Tuning a minibinder against a DUF4625 domain protein

The target is a DUF4625 domain-containing protein from Cytophagales, possibly just one domain of it: MLLVLPLVYACNNKKEEFDEKLAGIQFVRIPFSEIRNGETMSIKAVMAASNECGEFNRFEEKWVDENTLEIKAYIRYPKEGVCAQVIKTVEKIYDFTPKKAGTYILKFYAGGPYISKRITVR

The starting binder is a helical protein of 93 residues: DDEIFSEVVKFIGSQKSLEDWAIIMRAMQEVDDASGGKASISQLLRGAIDTIRNNPNLSDDQKRRAISVLREAMRYYAFLARQFGLSLDDVRQ

Computed backbone of the complex, before any changes:
Amino acid sequence: MLLVLPLVYACNNKKEEFDEKLAGIQFVRIPFSEIRNGETMSIKAVMAASNECGEFNRFEEKWVDENTLEIKAYIRYPKEGVCAQVIKTVEKIYDFTPKKAGTYILKFYAGGPYISKRITVR
Amino acid sequence: DDEIFSEVVKFIGSQKSLEDWAIIMRAMQEVDDASGGKASISQLLRGAIDTIRNNPNLSDDQKRRAISVLREAMRYYAFLARQFGLSLDDVRQ
Repeated sequence: MLLVLPLVYACNNKKEEFDEKLAGIQFVRIPFSEIRNGETMSIKAVMAASNECGEFNRFEEKWVDENTLEIKAYIRYPKEGVCAQVIKTVEKIYDFTPKKAGTYILKFYAGGPYISKRITVR
Repeated sequence: DDEIFSEVVKFIGSQKSLEDWAIIMRAMQEVDDASGGKASISQLLRGAIDTIRNNPNLSDDQKRRAISVLREAMRYYAFLARQFGLSLDDVRQ
């Protein structure tokens, strides 16, 4: 049985593939509004996957000027399979480590609007 | 703590209504902003109820549904807090 299983598995084996979708970050918690240059602030981000198979994939960062950073989150979904069509809460830490002193605005994409957080870096 | 927060937020997300979920998350965000990021989970839940009640842009039905979920979330939080031996100053009725 086990010797036959590899042959059947190889004939029907499909590489698991994912679709990546932009998610809205609906809750953001910063622990404080000030850090020192070179320190990392761990920011909690809460978003929703559209089904039970959704998993956090990555953050995307885009500096729109020297002191304004846009952050988006992407959730990946299997291209194949049956997934329960219910909302799944996804919670992820976004680590912010600035390279220069200054006052920063971090804009988290929230599905249309942005959640903005002001952080002072000394 | 973080484990209880995560479980409570998962409970809120078990709702099939994205609208109710979004209303709740936004209310919690307003409470947390006002606290400077220092609100306990119990303060976030209780404050979100007050925020929703006072929101003129929500219909009575929107308020009722969202607050019902938050009250269940508070009961779940109280259950979890007792199981983990945490102080429940904010859960006294």

The site lies mostly on the target's strands. Target F27 is a hub, contacted by binder F5 from helix 1 and by M28, Q29 and D32 from helix 2. Binder V9, L18, W21 and M25 rest against a stretch formed by target Q26, M47, A48, I87 and T89. Salt bridges join binder D2, D32 and D33 to target K44, R29 and K117, respectively, and binder S6 hydrogen-bonds to target E91.

All structures here are computed, and every verdict on binding expresses the predicted quality of the interface, with no experiment behind it. Each round makes substitutions in the template, meaning the best design so far, and is judged against it.

1. Do G13Y and L18M strengthen the binder's hold on the target? No, predicted binding gets weaker. G13, in helix 1, only grazes target I87 and T89, whereas tyrosine lies against both and reaches A48 and K88. In helix 2, methionine keeps the contact L18 has with target I87. Binder W21 gains target V46, while binder F5 loses target E91. More surface is touched without a better result, and either substitution could be responsible.

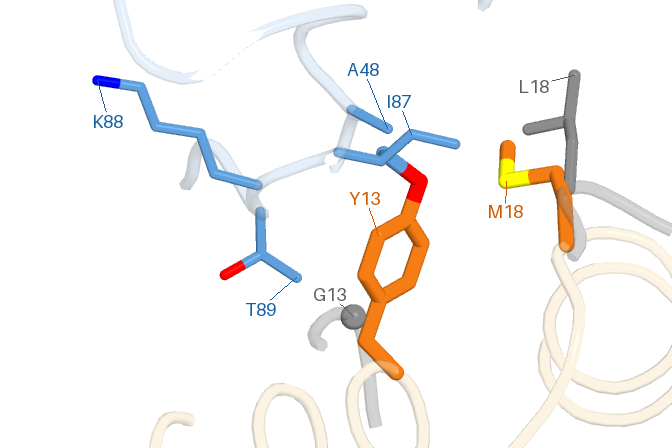
G13Y and L18M beside target A48, I87, K88 and T89, with old side chains in gray, new ones in orange and target residues in blue. The close-ups each come from a single predicted structure, whose polar contacts are dashed; the text follows the consensus of the predictions, so the two can differ.

2. Do L18V and R26Y damage binding? They do; binding is predicted to suffer. Valine still meets target I87, though with a shorter side chain than leucine. Binder R26, also in helix 2, brushes target Q26, and tyrosine finds no lasting partner there. A looser fit at 18 or the loss of a flexible polar group at 26 might matter, but the pair does not separate them.

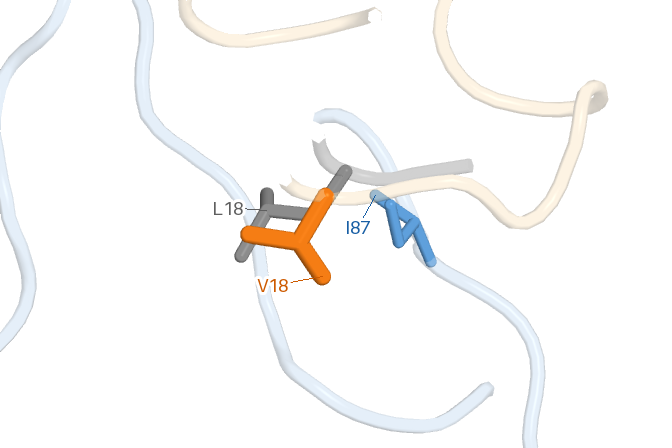
L18V with target I87.

3. Up, down or flat: where does L45I take predicted binding? Flat. Neither leucine nor isoleucine at this helix 3 position stays in contact with the target. Exchanging similar hydrophobic side chains away from the interface seems to matter little, and the template keeps L45.

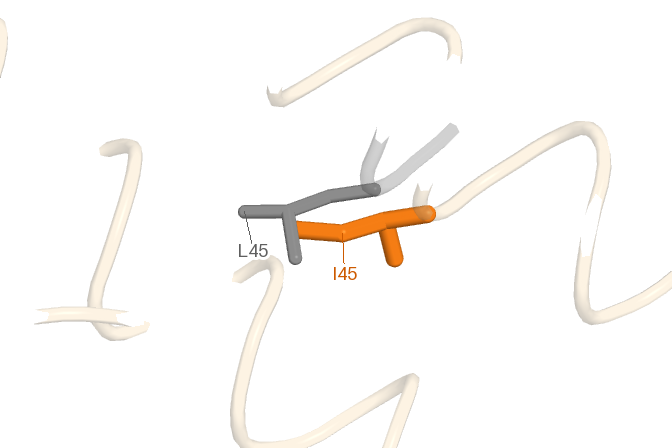
L45I, with no target residue near enough to draw.

4. Would S6K and G13S hurt the binder's grip? Yes, they are expected to weaken it. S6, in helix 1, hydrogen-bonds to target E91. Lysine might seem a natural partner for that glutamate, yet it hardly reaches it in the model, and binder F5 loses its E91 contact too. Serine at 13 adds packing against target I87 and a hydrogen bond to T89. The lost bond at 6 is a plausible cause, although this is again a design in which filling out G13 brings no net gain.

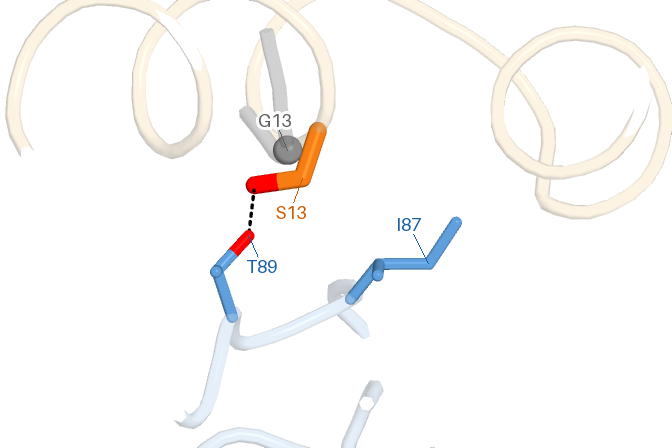
G13S with target I87 and T89.

5. Does D33V make the binder bind better? No, it is predicted to bind worse. D33, in helix 2, forms a salt bridge with target K117. Valine has no charge to offer the lysine and scarcely meets it, and binder F5 also slips off target E91. Since this substitution comes alone, it shows that the model prefers aspartate here, probably for the charge pairing.

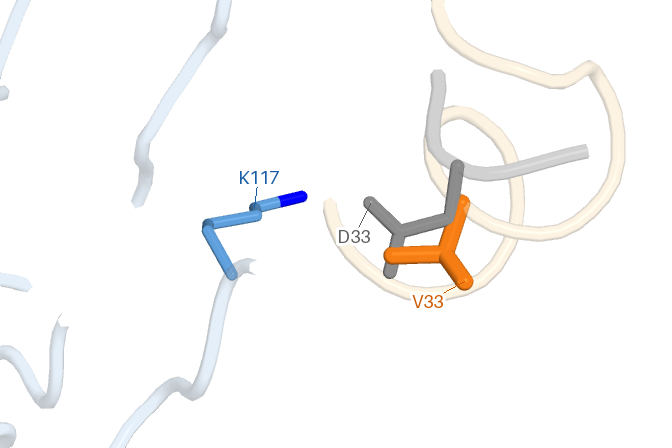
D33V with target K117.

6. Would R26K be a step backward? No, in the prediction it is more like standing still. Binder R26 has only a glancing contact with target Q26, and lysine has no persistent one. The positive charge is preserved and little is given up, which may be why the outcome is level. The template retains arginine.

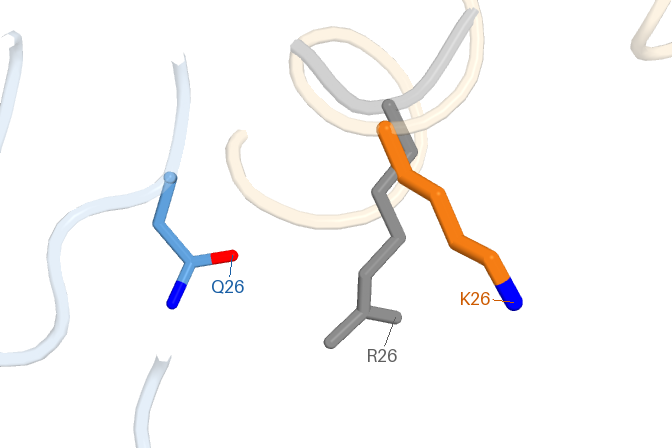
R26K with target Q26.

7. Do L18A and D32M tighten the binder's hold? No, computed binding gets weaker. Alanine still touches target I87, with much less hydrophobic surface to offer. D32, in helix 2, lies against target F27 and forms a salt bridge with R29; methionine contacts both but cannot pair with the charge. The backbone hydrogen bond from binder A39 to target R29 disappears, as does the contact of binder F5 with target E91. Binder D2 picks up a salt bridge to target R29, apparently too little to compensate. The disturbed polar network is a reasonable suspect, but L18A may contribute.

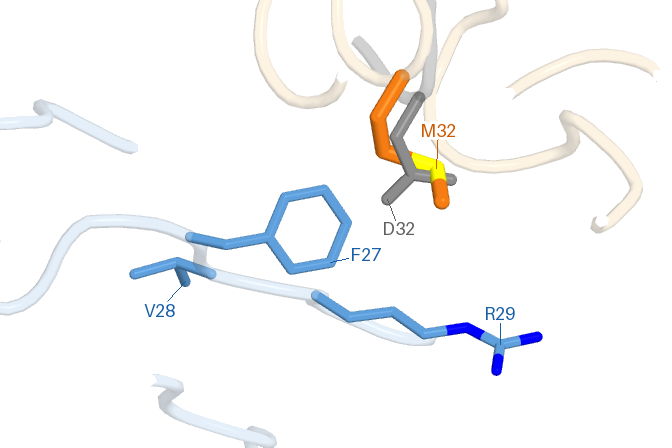
D32M with target F27, V28 and R29.

8. Does G37H harm binding? It doesn't; predicted binding is stable. G37 sits in a binder loop that skims target R29 and I30. Histidine reaches farther, settling against target I30 and F32. This added contact at the rim brings no clear benefit, so the template keeps glycine.

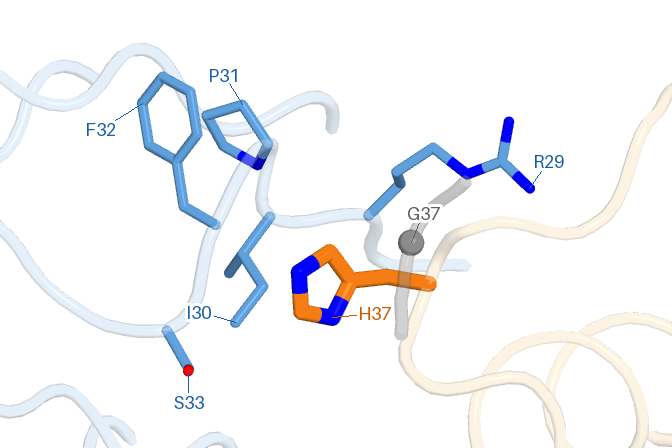
G37H beside the target stretch from R29 to S33.

9. Do F5Y and D33S send predicted binding up, send it down or leave it flat? Down, and by a lot. Binder F5 nestles among target F27, K44 and E91. Tyrosine keeps F27 and K44 but loses E91, and binder V9 comes away from target T89. Serine at 33 gives up the salt bridge to target K117, while binder R26 gains a hydrogen bond to target Q26. The fall is larger than with D33V, which hints that the extra hydroxyl at 5 sits badly and shifts helix 1, though F5Y is not isolated here.

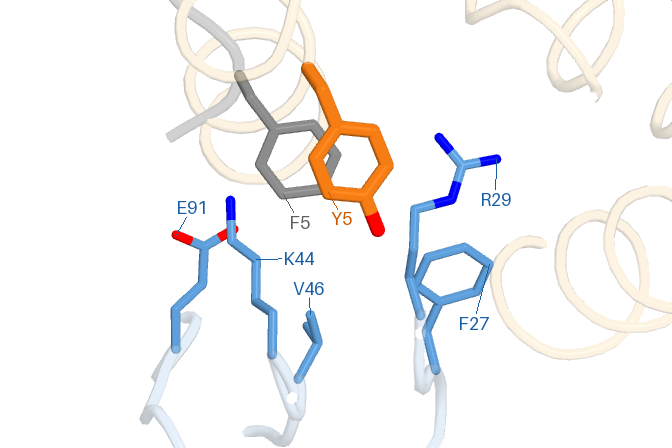
F5Y with target F27, R29, K44, V46 and E91.

10. Would S6Y and Q15T loosen the binder's grip? Yes, the model expects weaker binding. Tyrosine leans on target E91 without the hydrogen bond that serine makes, and binder F5 loses its contact with the same glutamate. Loop position 15 stays clear of the target as either glutamine or threonine. Together with round 4, this suggests that a small hydrogen-bond donor suits position 6 better than a long or bulky side chain.

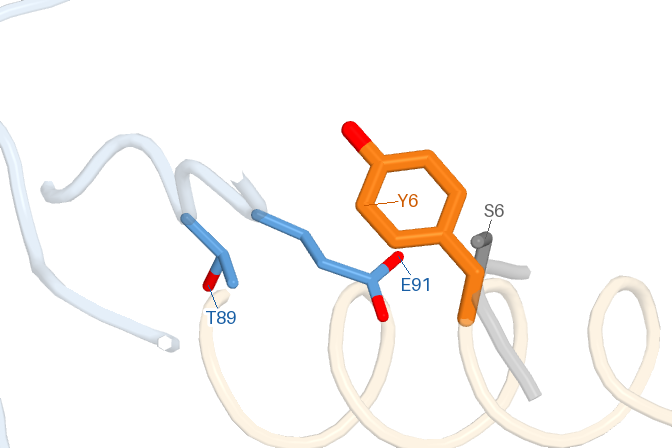
S6Y with target T89 and E91.

11. Do K16R and N55D make a better binder? Yes, predicted binding goes up. Both positions lie in binder loops. Arginine at 16 just grazes target I87, as lysine does, and position 55 has no sustained target contact before or after. The contacts do not explain the gain, and neither substitution can be credited alone. Both enter the template.

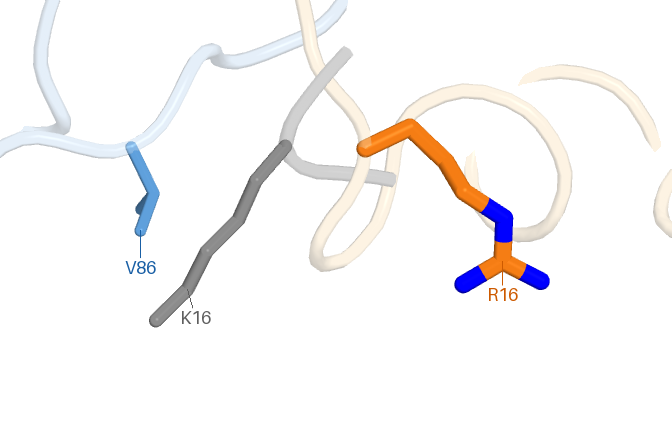
K16R with target V86.

12. Would M25E and Q29N set the binder back? Yes, predicted binding worsens sharply. In the template, binder M25 rests on target Q26, while binder Q29 lies against target F27 and hydrogen-bonds to the backbone of V28. The variant cannot be placed on the target with any confidence, so there are no new contacts to read. Both substitutions fall in the middle of helix 2's binding face, one adding a charge and the other shortening a polar side chain.

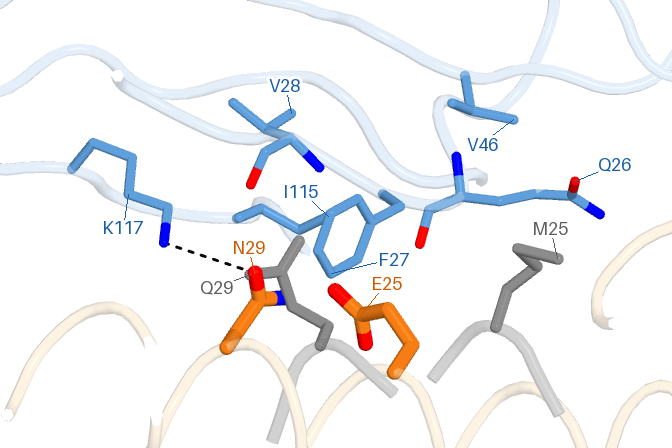
Q29N and M25E with target Q26, F27, V28, V46, I115 and K117.

13. Does Q29N on its own strengthen the hold? Yes, it strengthens predicted binding. Asparagine preserves the contact with target F27 and the hydrogen bond to the V28 backbone, and adds packing against target I115. Binder A22 now meets target Q26, and binder M25 extends to target F27 and V46. The shorter amide may let helix 2 sit closer while still satisfying the backbone. This also points to M25E as the trouble in round 12, probably because it puts a charge into a largely nonpolar spot. Q29N joins the template.

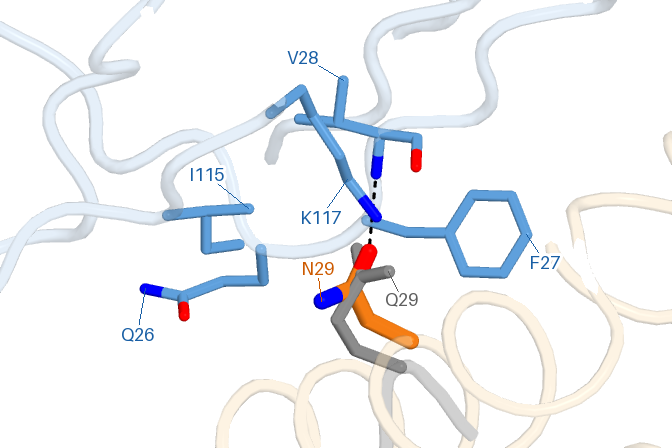
Q29N with target Q26, F27, V28, I115 and K117.

14. Does R92N damage binding? It doesn't; computed binding holds steady. Position 92 is in helix 5, near the binder's C-terminus, and neither side chain engages the target. Removing this remote charge has no clear effect, and the template stays as it is.

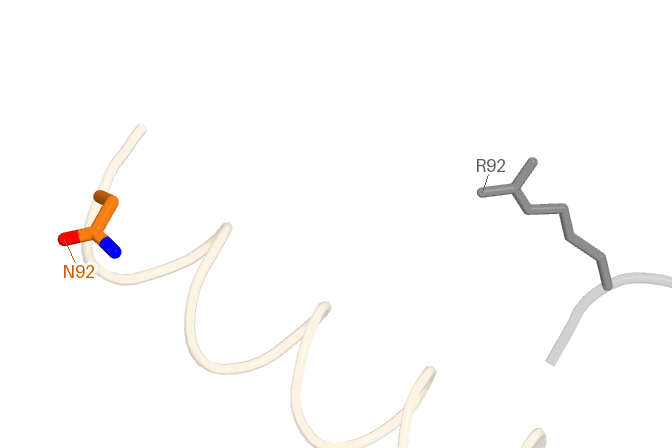
R92N, with the old binder laid onto the new pose and no target residue near enough to draw.

15. Up, down or flat: what does V9P do to predicted binding? Down, steeply. V9, within helix 1, packs against target T89 and in this template also makes a backbone hydrogen bond to it. Proline keeps the bond but loses the packing. Binder F5 loses target V46 and E91, and binder W21 loses target I87 while gaining a hydrogen bond to T89. Proline lacks the amide hydrogen a helix relies on, so a distorted helix 1 is a likely reason for these wider changes.

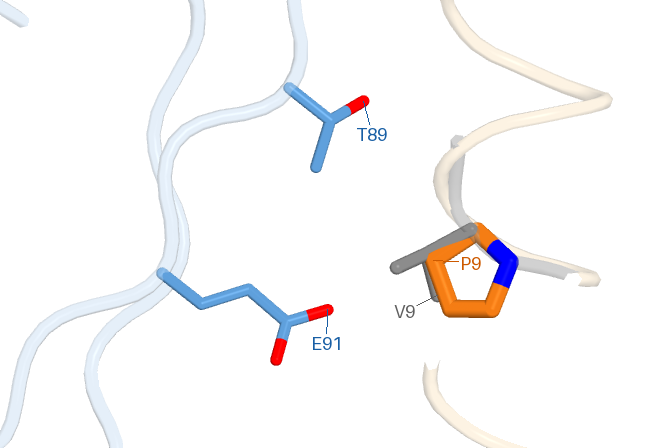
V9P with target T89 and E91.

16. Would W21F and R92N hurt the grip? No, they are predicted to improve it. Binder W21, in helix 2, spreads across target Q26, V46, M47, A48 and I87. Phenylalanine keeps M47, A48 and I87, gives up Q26 and V46, and gains T89. Position 92 remains away from the target, and since R92N alone makes no clear difference, W21F is the likely source of the gain. The smaller ring may fit this patch more comfortably. Binder F5 loses target E91 here too, so that loss alone is a poor guide to the outcome. Both substitutions enter the template.

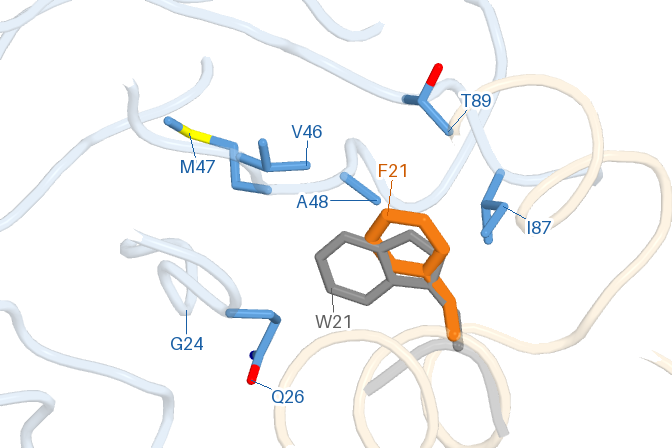
W21F with target G24, Q26, V46, M47, A48, I87 and T89.

17. Do L18F and D33E make the binder bind better? No, it binds worse in the model. Phenylalanine contacts target A48 and I87 just as leucine does, and glutamate keeps the salt bridge to target K117. The losses appear elsewhere on helix 2: binder F21 leaves target M47, while binder A22 loses its packing on target Q26 and binder R26 its hydrogen bond to it. Either enlarged side chain could be nudging the helix out of place, even with its own contacts intact.

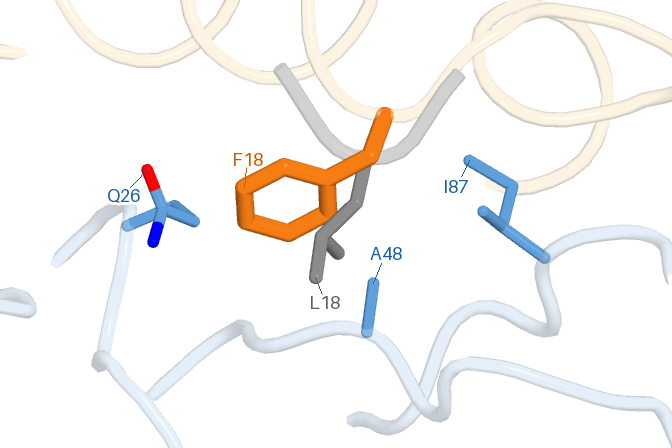
L18F with target Q26, A48 and I87.

The best design is the template from round 16, carrying K16R, W21F, Q29N, N55D and R92N. Its interface is modelled with confidence, and its predicted binding is far better than that of the start: DDEIFSEVVKFIGSQRSLEDFAIIMRAMNEVDDASGGKASISQLLRGAIDTIRNDPNLSDDQKRRAISVLREAMRYYAFLARQFGLSLDDVNQ

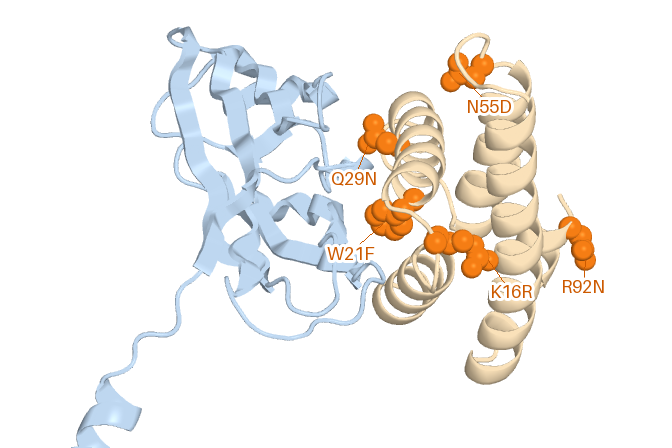
The whole final complex, with the target in pale blue, the binder in pale orange and the side chains that differ from the start as orange spheres.

For this target, the predictions favor a close-fitting hydrophobic center. Binder F5, M25, M28 and L44 gather around target F27, while V9, L18 and F21 cover target M47, A48, I87 and T89. Phenylalanine appears to suit position 21 better than tryptophan. Leucine remains the choice at 18, although every alternative there comes paired with another substitution.

Around that center, the predictions favor short polar side chains with definite partners. Binder N29 hydrogen-bonds to the target's V28 backbone and to K117, and binder S6 to target E91. Aspartates at binder positions 2, 32 and 33 answer the target's positive K44, R29 and K117. Arginine at 16 and aspartate at 55 help as a pair, for reasons the contacts leave open.

The predictions argue against proline at binder position 9, a negative charge at 25 and removal of the acid at 33. Less firmly, they disfavor tyrosine at 5, large side chains at 6, filling out G13 and losing the acid at 32. Extra contact alone does not earn better predicted binding here; the fit of both helices and the pairing of polar groups seem to matter more.